# Swaps in a minibinder against PTS sugar transporter subunit IIA

This site on PTS sugar transporter subunit IIA from Symbiobacterium mixes nonpolar side chains with charged residues and histidines, spread over helices, strands and loops. A binder has to cover the greasy surface without stranding polar groups away from water or a partner.

Target sequence: MSIQDLISPETVTLDLKARTPEEAMAELGSLLVKSGAVTDLPTYLQAVKAREALGTTAVGFGVAIPHGKSGAVSRAAVAFGRSRGTVQWESLDGEPVRMVFLIAAPDGAHDLHLKALSQLARLLMHEEVRTKLLAAENPVDVVNALR

Starting binder: MTEEEADRLVEEIVKEVKREIDEADDPEEVLDLIDRYIDRIEEYDKSNPSLYKKMDQQLVPIEFYMMLVIERKKRRRRRRQ

Predicted complex (target, then binder):
Amino acid sequence: MSIQDLISPETVTLDLKARTPEEAMAELGSLLVKSGAVTDLPTYLQAVKAREALGTTAVGFGVAIPHGKSGAVSRAAVAFGRSRGTVQWESLDGEPVRMVFLIAAPDGAHDLHLKALSQLARLLMHEEVRTKLLAAENPVDVVNALR
Amino acid sequence: MTEEEADRLVEEIVKEVKREIDEADDPEEVLDLIDRYIDRIEEYDKSNPSLYKKMDQQLVPIEFYMMLVIERKKRRRRRRQ
Repeated sequence: MSIQDLISPETVTLDLKARTPEEAMAELGSLLVKSGAVTDLPTYLQAVKAREALGTTAVGFGVAIPHGKSGAVSRAAVAFGRSRGTVQWESLDGEPVRMVFLIAAPDGAHDLHLKALSQLARLLMHEEVRTKLLAAENPVDVVNALR
Repeated sequence: MTEEEADRLVEEIVKEVKREIDEADDPEEVLDLIDRYIDRIEEYDKSNPSLYKKMDQQLVPIEFYMMLVIERKKRRRRRRQ
């Protein structure tokens, strides 16, 4: 399983409207509902908020990776959002968040959850990947940058 | 084990992982360290949920530390050119 199997153009927005972490989770979670990956948004968001409360997922370099496992998730999936401005998210390096990856996994699919986090970290450690994501003009560009 | 014992163990593990990241010669070595940390989290999933949870909480901070160290090493290489 690779990250490109979890994200598609329909779960990508280049016009993320959110100004707060909760707003970002809800906006991106709605894309996962539309794709069919999330079947009960309030239940799923409760899991994501509970994880965020344990410590920020704004990993640094303008990126946040909110995540949660829930019975409200039917299949593992990722939504991506890029803000035209910034999201007010307390980050590990003090930089404002521009890009958000929301990671969803079914209850019991723990290996998939950790693998998605690891694969994103491997990609995002490269400045070139982050630059491609910031320069993306359409959702397909985003998917291609993560290959 | 108690919550306090789990906290201390996780602090020790995280400290060691960060030291290994600092000492690593190249990015691939750092990625291997993260994979090993994830393998340890997976071992605890069934056997020790408290340790699992606490190690999972530290995954994002460790990933940030990795990215920071890799960026610093890239800047040093550019200066030498």

The starting binder met the target with its second and third helices. All structures and binding effects here were model predictions, and experiments might show otherwise.

## Round 1: I38->L and M67->W

Together, I38->L and M67->W left predicted binding about unchanged. In helix 2, L38 kept target L114 but traded target S118 for K115. In helix 3, W67 added target V59 and A121 to methionine's partners, F61, L124 and M125. Wider coverage brought no net gain, and neither swap was kept.

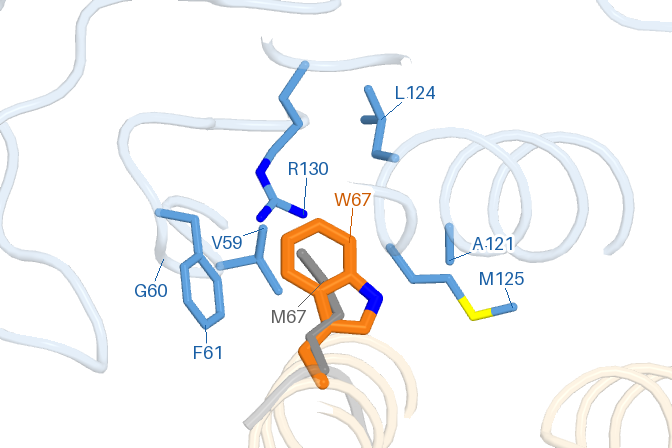
M67->W near target F61, L124 and M125, with the old side chain gray, the new one orange and target residues blue. The close-ups each come from a single predicted structure, whose polar contacts are dashed; the discussion ignores those that don't recur across predictions.

## Round 2: E42->G and P61->S

E42->G with P61->S was predicted to be harmless, though no better. Glycine removed a negative charge beside target D111 but surrendered most contact with target L114, possibly offsetting effects. Binder position 61 only grazed target L92 either way. The starting design stayed.

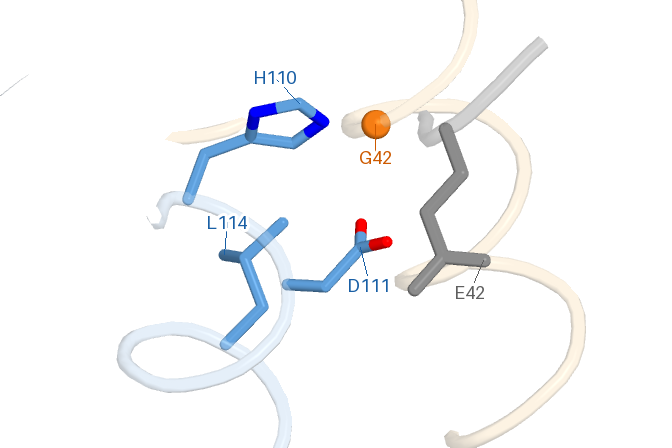
E42->G beside target H110, D111 and L114.

## Round 3: L31->M and Q57->S

With L31->M and Q57->S, the design far outperformed the start in silico. M31 lay against target R122 and M125, as leucine had, while S57 stayed against target L54 but lost glutamine's hydrogen bond to its backbone. Target R122 switched salt-bridge partners from binder D35 to E28. These contacts did not readily explain so large a gain. Both swaps were carried forward.

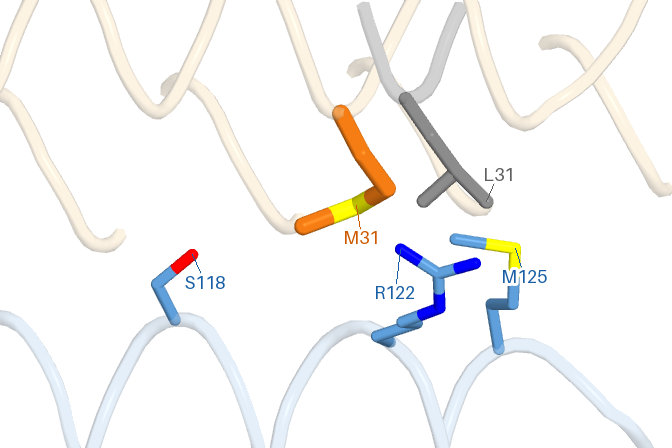
L31->M with target S118, R122 and M125.

## Round 4: V60->S and M66->V

V60->S and M66->V were predicted to weaken binding severely, and were dropped. No reliable bound arrangement emerged. In helix 3, V60 had rested against target T57 and V59, and M66 against target A121 and M125. Polar serine and shorter valine probably covered these patches poorly, though either could have been responsible.

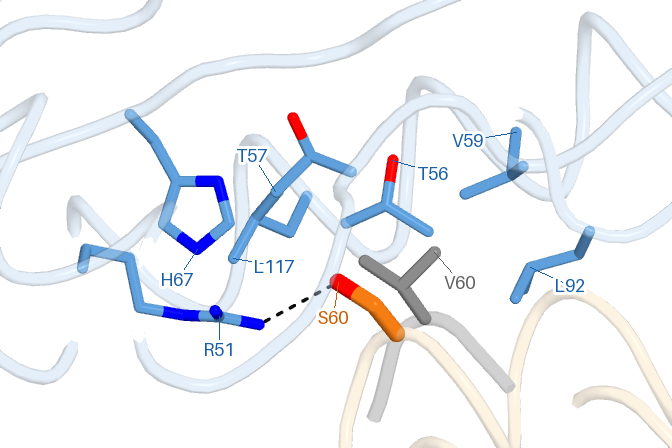
V60->S near target T57, V59 and L117.

## Round 5: I34->T and I41->E

The pair I34->T and I41->E greatly underperformed the best design so far in silico, and the binder could not be placed with confidence. In helix 2, I34 had only skimmed target S118, whereas I41 had leaned on target L114. A carboxylate beside that leucine, or disturbed packing within the binder, might explain the loss. Neither swap survived.

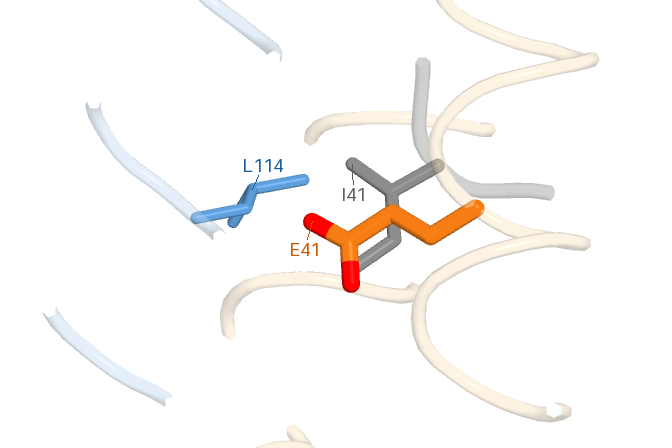
I41->E next to target L114.

## Round 6: D35->M and K74->L

The modelled interaction got much weaker with D35->M and K74->L. Binder position 35 went from a marginal contact with target S118 to lying against target K115, and position 74 lost its slight contact with target E127. Both swaps removed charges near oppositely charged target regions, a plausible cost despite the faint original contacts. They were discarded.

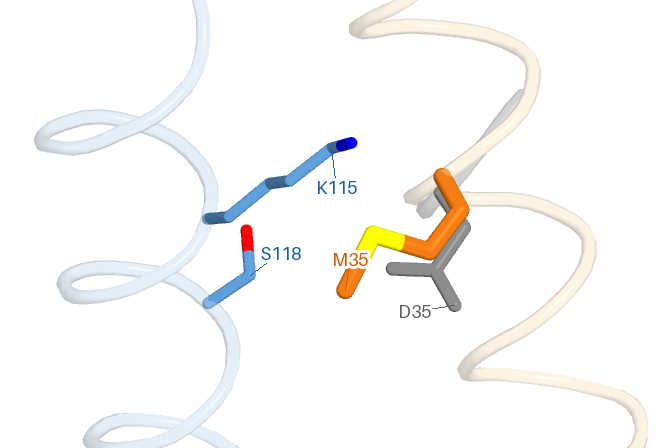
D35->M with target K115 and S118.

## Round 7: E42->M and K53->L

Combining E42->M with K53->L was predicted to diminish binding sharply. M42 touched target H110, D111 and L114, giving up glutamate's hydrogen bond to the D111 backbone. L53 lost lysine's contact with target L54, and salt bridges from binder D45 and D56 to target K69 and R51 disappeared. Those losses may have outweighed the added packing, and the pair was dropped.

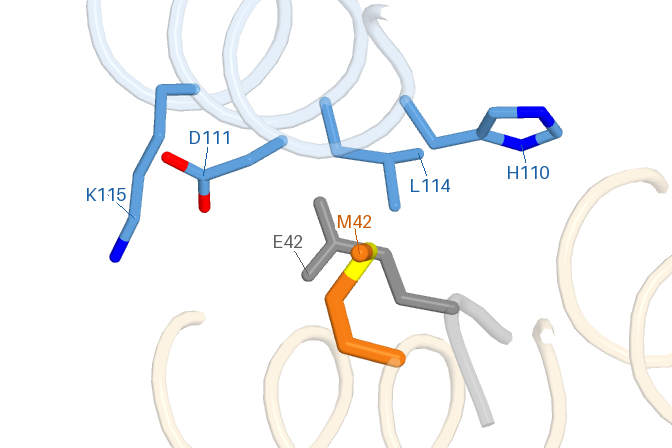
E42->M among target H110, D111 and L114.

## Round 8: N48->S and F64->G

N48->S and F64->G were predicted to boost binding, and both were kept. Binder loop position 48 made no lasting target contact in either form. Glycine abandoned phenylalanine's contacts with target F61, L92 and D93 and only brushed V59. Meanwhile, binder P27, D35 and I38 gained contacts with target M125, R122 and S118, respectively. Removing the ring may have let helix 2 settle better, although the salt bridges to target K69 and R51 were lost.

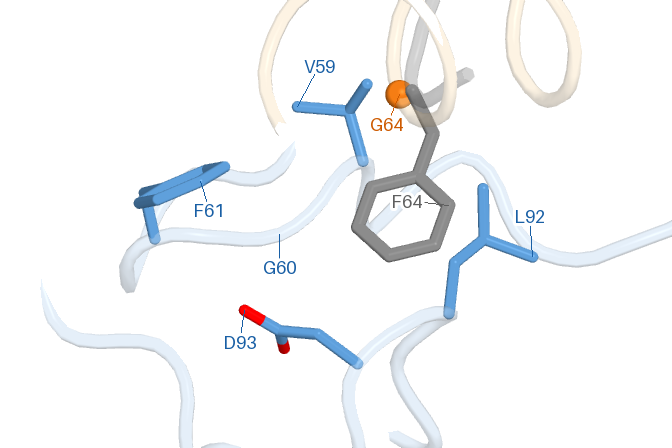
F64->G opposite target V59, F61, L92 and D93.

## Round 9: S57->R and M67->L

After S57->R and M67->L, the modelled interaction stayed about as strong. R57 kept target L54 but lost a backbone hydrogen bond to target R51. L67 retained methionine's partners, target V59, F61, L124 and M125, suggesting that another hydrophobic side chain could serve there. Neither swap was adopted.

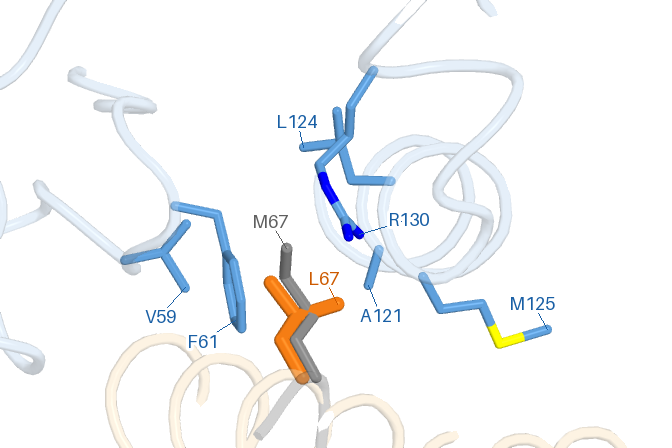
M67->L with target V59, F61, L124 and M125.

## Round 10: M67->I and E71->S

M67->I plus E71->S was predicted to be harmful and was set aside. I67 no longer reached target V59. S71 still touched target F61 and removed a like charge near target E127, but forfeited the salt bridge to target R130. Either the lost bridge or isoleucine's branched shape could have contributed.

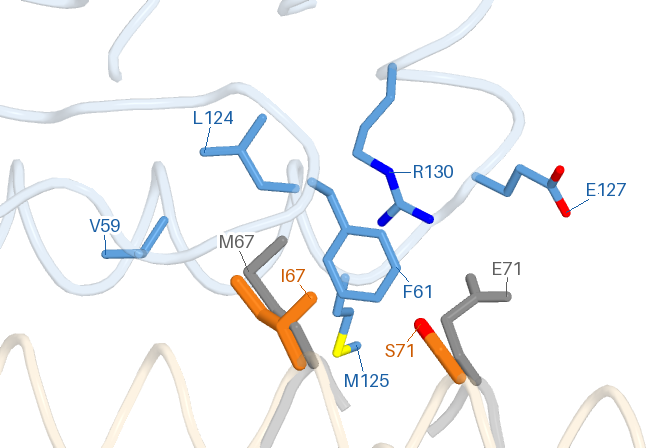
M67->I and E71->S near target V59, F61, E127 and R130.

## Round 11: I38->Y and E63->Q

A design carrying I38->Y and E63->Q underperformed in silico by a wide margin. Y38 added target L117 to L114 and S118, and Q63 added target V59 to A121. However, binder M31 lost target R122, and binder D35 lost its hydrogen bond to target S118. The bulky ring may have displaced helix 2, though the lost charge could also have mattered. Both swaps were dropped.

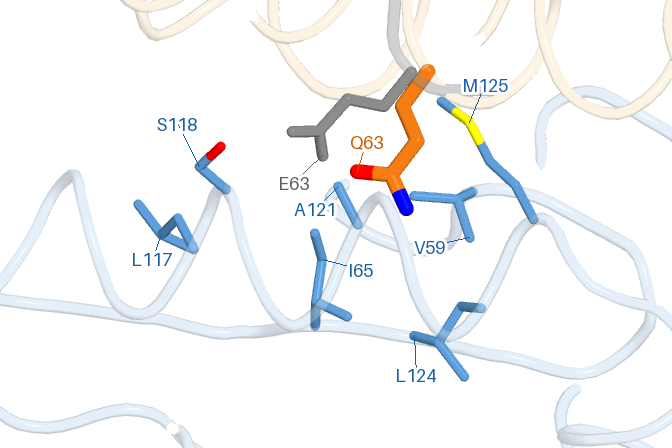
E63->Q amid target V59, L117 and A121.

## Round 12: D45->L and Y52->H

D45->L and Y52->H were predicted to be neutral overall and were not kept. L45 met target A109, losing aspartate's hydrogen bond to target H110 and its like charge near target D111. H52 hydrogen-bonded to that same D111, which tyrosine had merely grazed, so one polar contact may have replaced another.

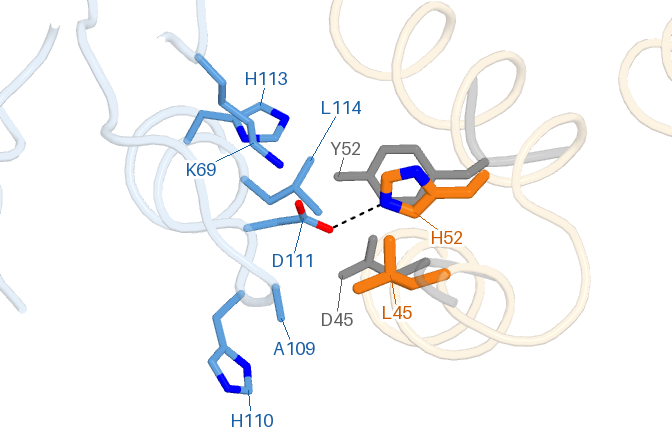
Y52->H and D45->L around target A109, H110 and D111.

## Round 13: M31->W and G64->W

With M31->W and G64->W, the modelled interaction became far weaker. W31 added target A121 to R122 and M125, and W64 spread over target G60, F61, L92 and D93. Helix 2 lost contacts from P27 to target M125 and from D35 and I38 to target S118. This roughly reversed round 8, suggesting that bulk held the helix away, though neither tryptophan was tested alone. Both were discarded.

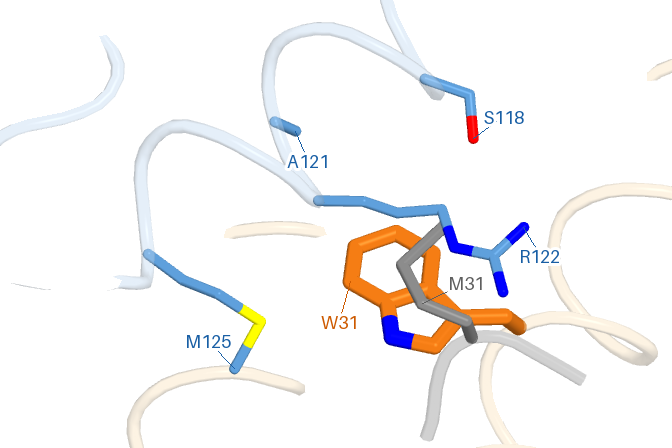
M31->W against target A121, R122 and M125.

## Round 14: E42->M and V60->I

E42->M with V60->I was predicted to strengthen binding, and both joined the best design so far. M42 removed the like charge beside target D111 and added contacts with target H110 and L114. I60 kept valine's partners, target T57, V59 and I65, perhaps filling that patch more fully. Binder Y52 also gained a hydrogen bond to the backbone of target H110. The contrast with round 7 cast suspicion on K53->L, although the surrounding designs differed.

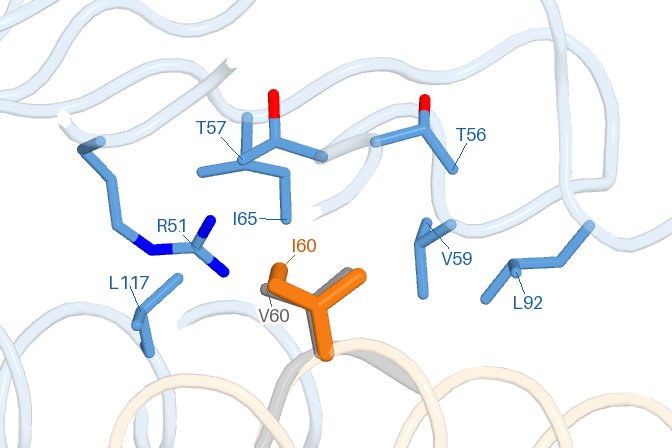
V60->I facing target T57, V59 and I65.

## Round 15: E28->D and E63->T

Predicted binding diminished with E28->D and E63->T, so neither was retained. D28 lost the salt bridge to target R122, and T63 kept target A121 but lost L117. Both replacements were shorter than glutamate, so reach probably mattered, even where charge was preserved.

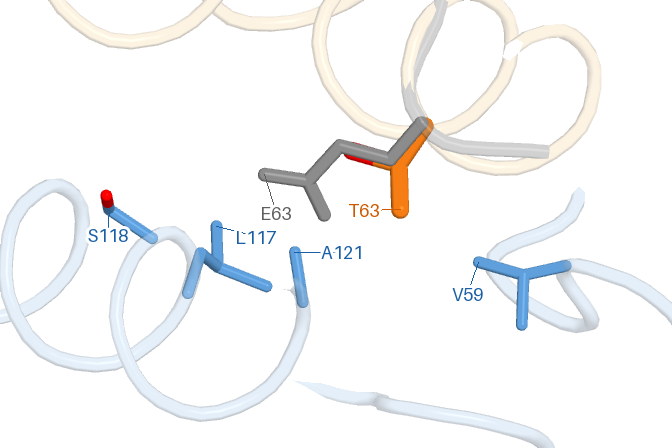
E63->T near target L117 and A121.

## Round 16: S47->K and S57->R

S47->K and S57->R made little difference in silico and were not carried forward. Binder loop position 47 had no stable target contact before or after. R57 sat more firmly against target L54 than serine had, while binder M42 lost target H110 and L114, possibly cancelling any benefit.

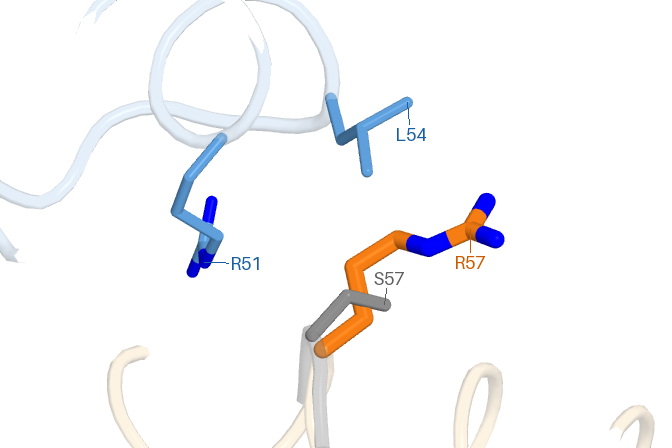
S57->R beside target R51 and L54.

## The final design and what this target wants

The overall best came from round 14 and carried L31->M, E42->M, N48->S, Q57->S, V60->I and F64->G. It far outperformed the start in silico, with a confidently predicted interface.

Final binder: MTEEEADRLVEEIVKEVKREIDEADDPEEVMDLIDRYIDRIMEYDKSSPSLYKKMDSQLIPIEGYMMLVIERKKRRRRRRQ

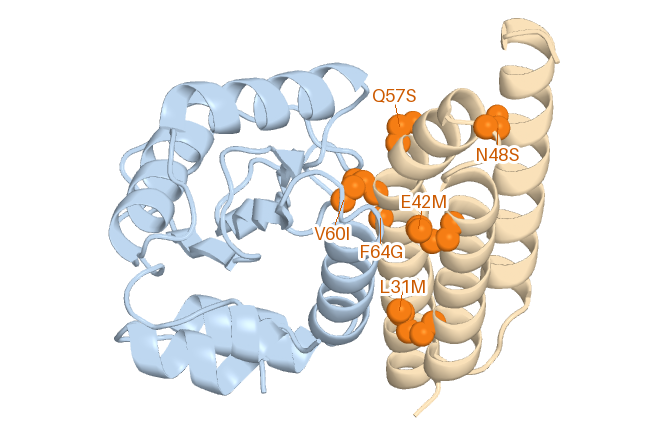
The final complex, with the target pale blue, the binder pale orange and side chains changed from the start as orange spheres.

The predictions favored a hydrophobic face built from medium-sized side chains, although paired swaps left each position's share uncertain. On helix 3, I60 covered target T57, V59 and I65, while M66, M67 and I70 gathered around target M125. Binder position 67 also tolerated leucine or tryptophan. On helix 2, M31 met target R122 and M125, and I38, I41 and M42 surrounded target L114.

Around that face, the predictions favored acids able to reach the target's arginines: binder E28 and D35 for R122, and binder E71 for R130. They also favored glutamate at binder position 63 and glycine at 64, while 57 accepted serine or arginine. They argued against polar replacements at binder positions 41 and 60, shortened acids at 28, 63 and 71, and large aromatics at 31, 38 and 64, where extra local contacts came with weaker predicted binding.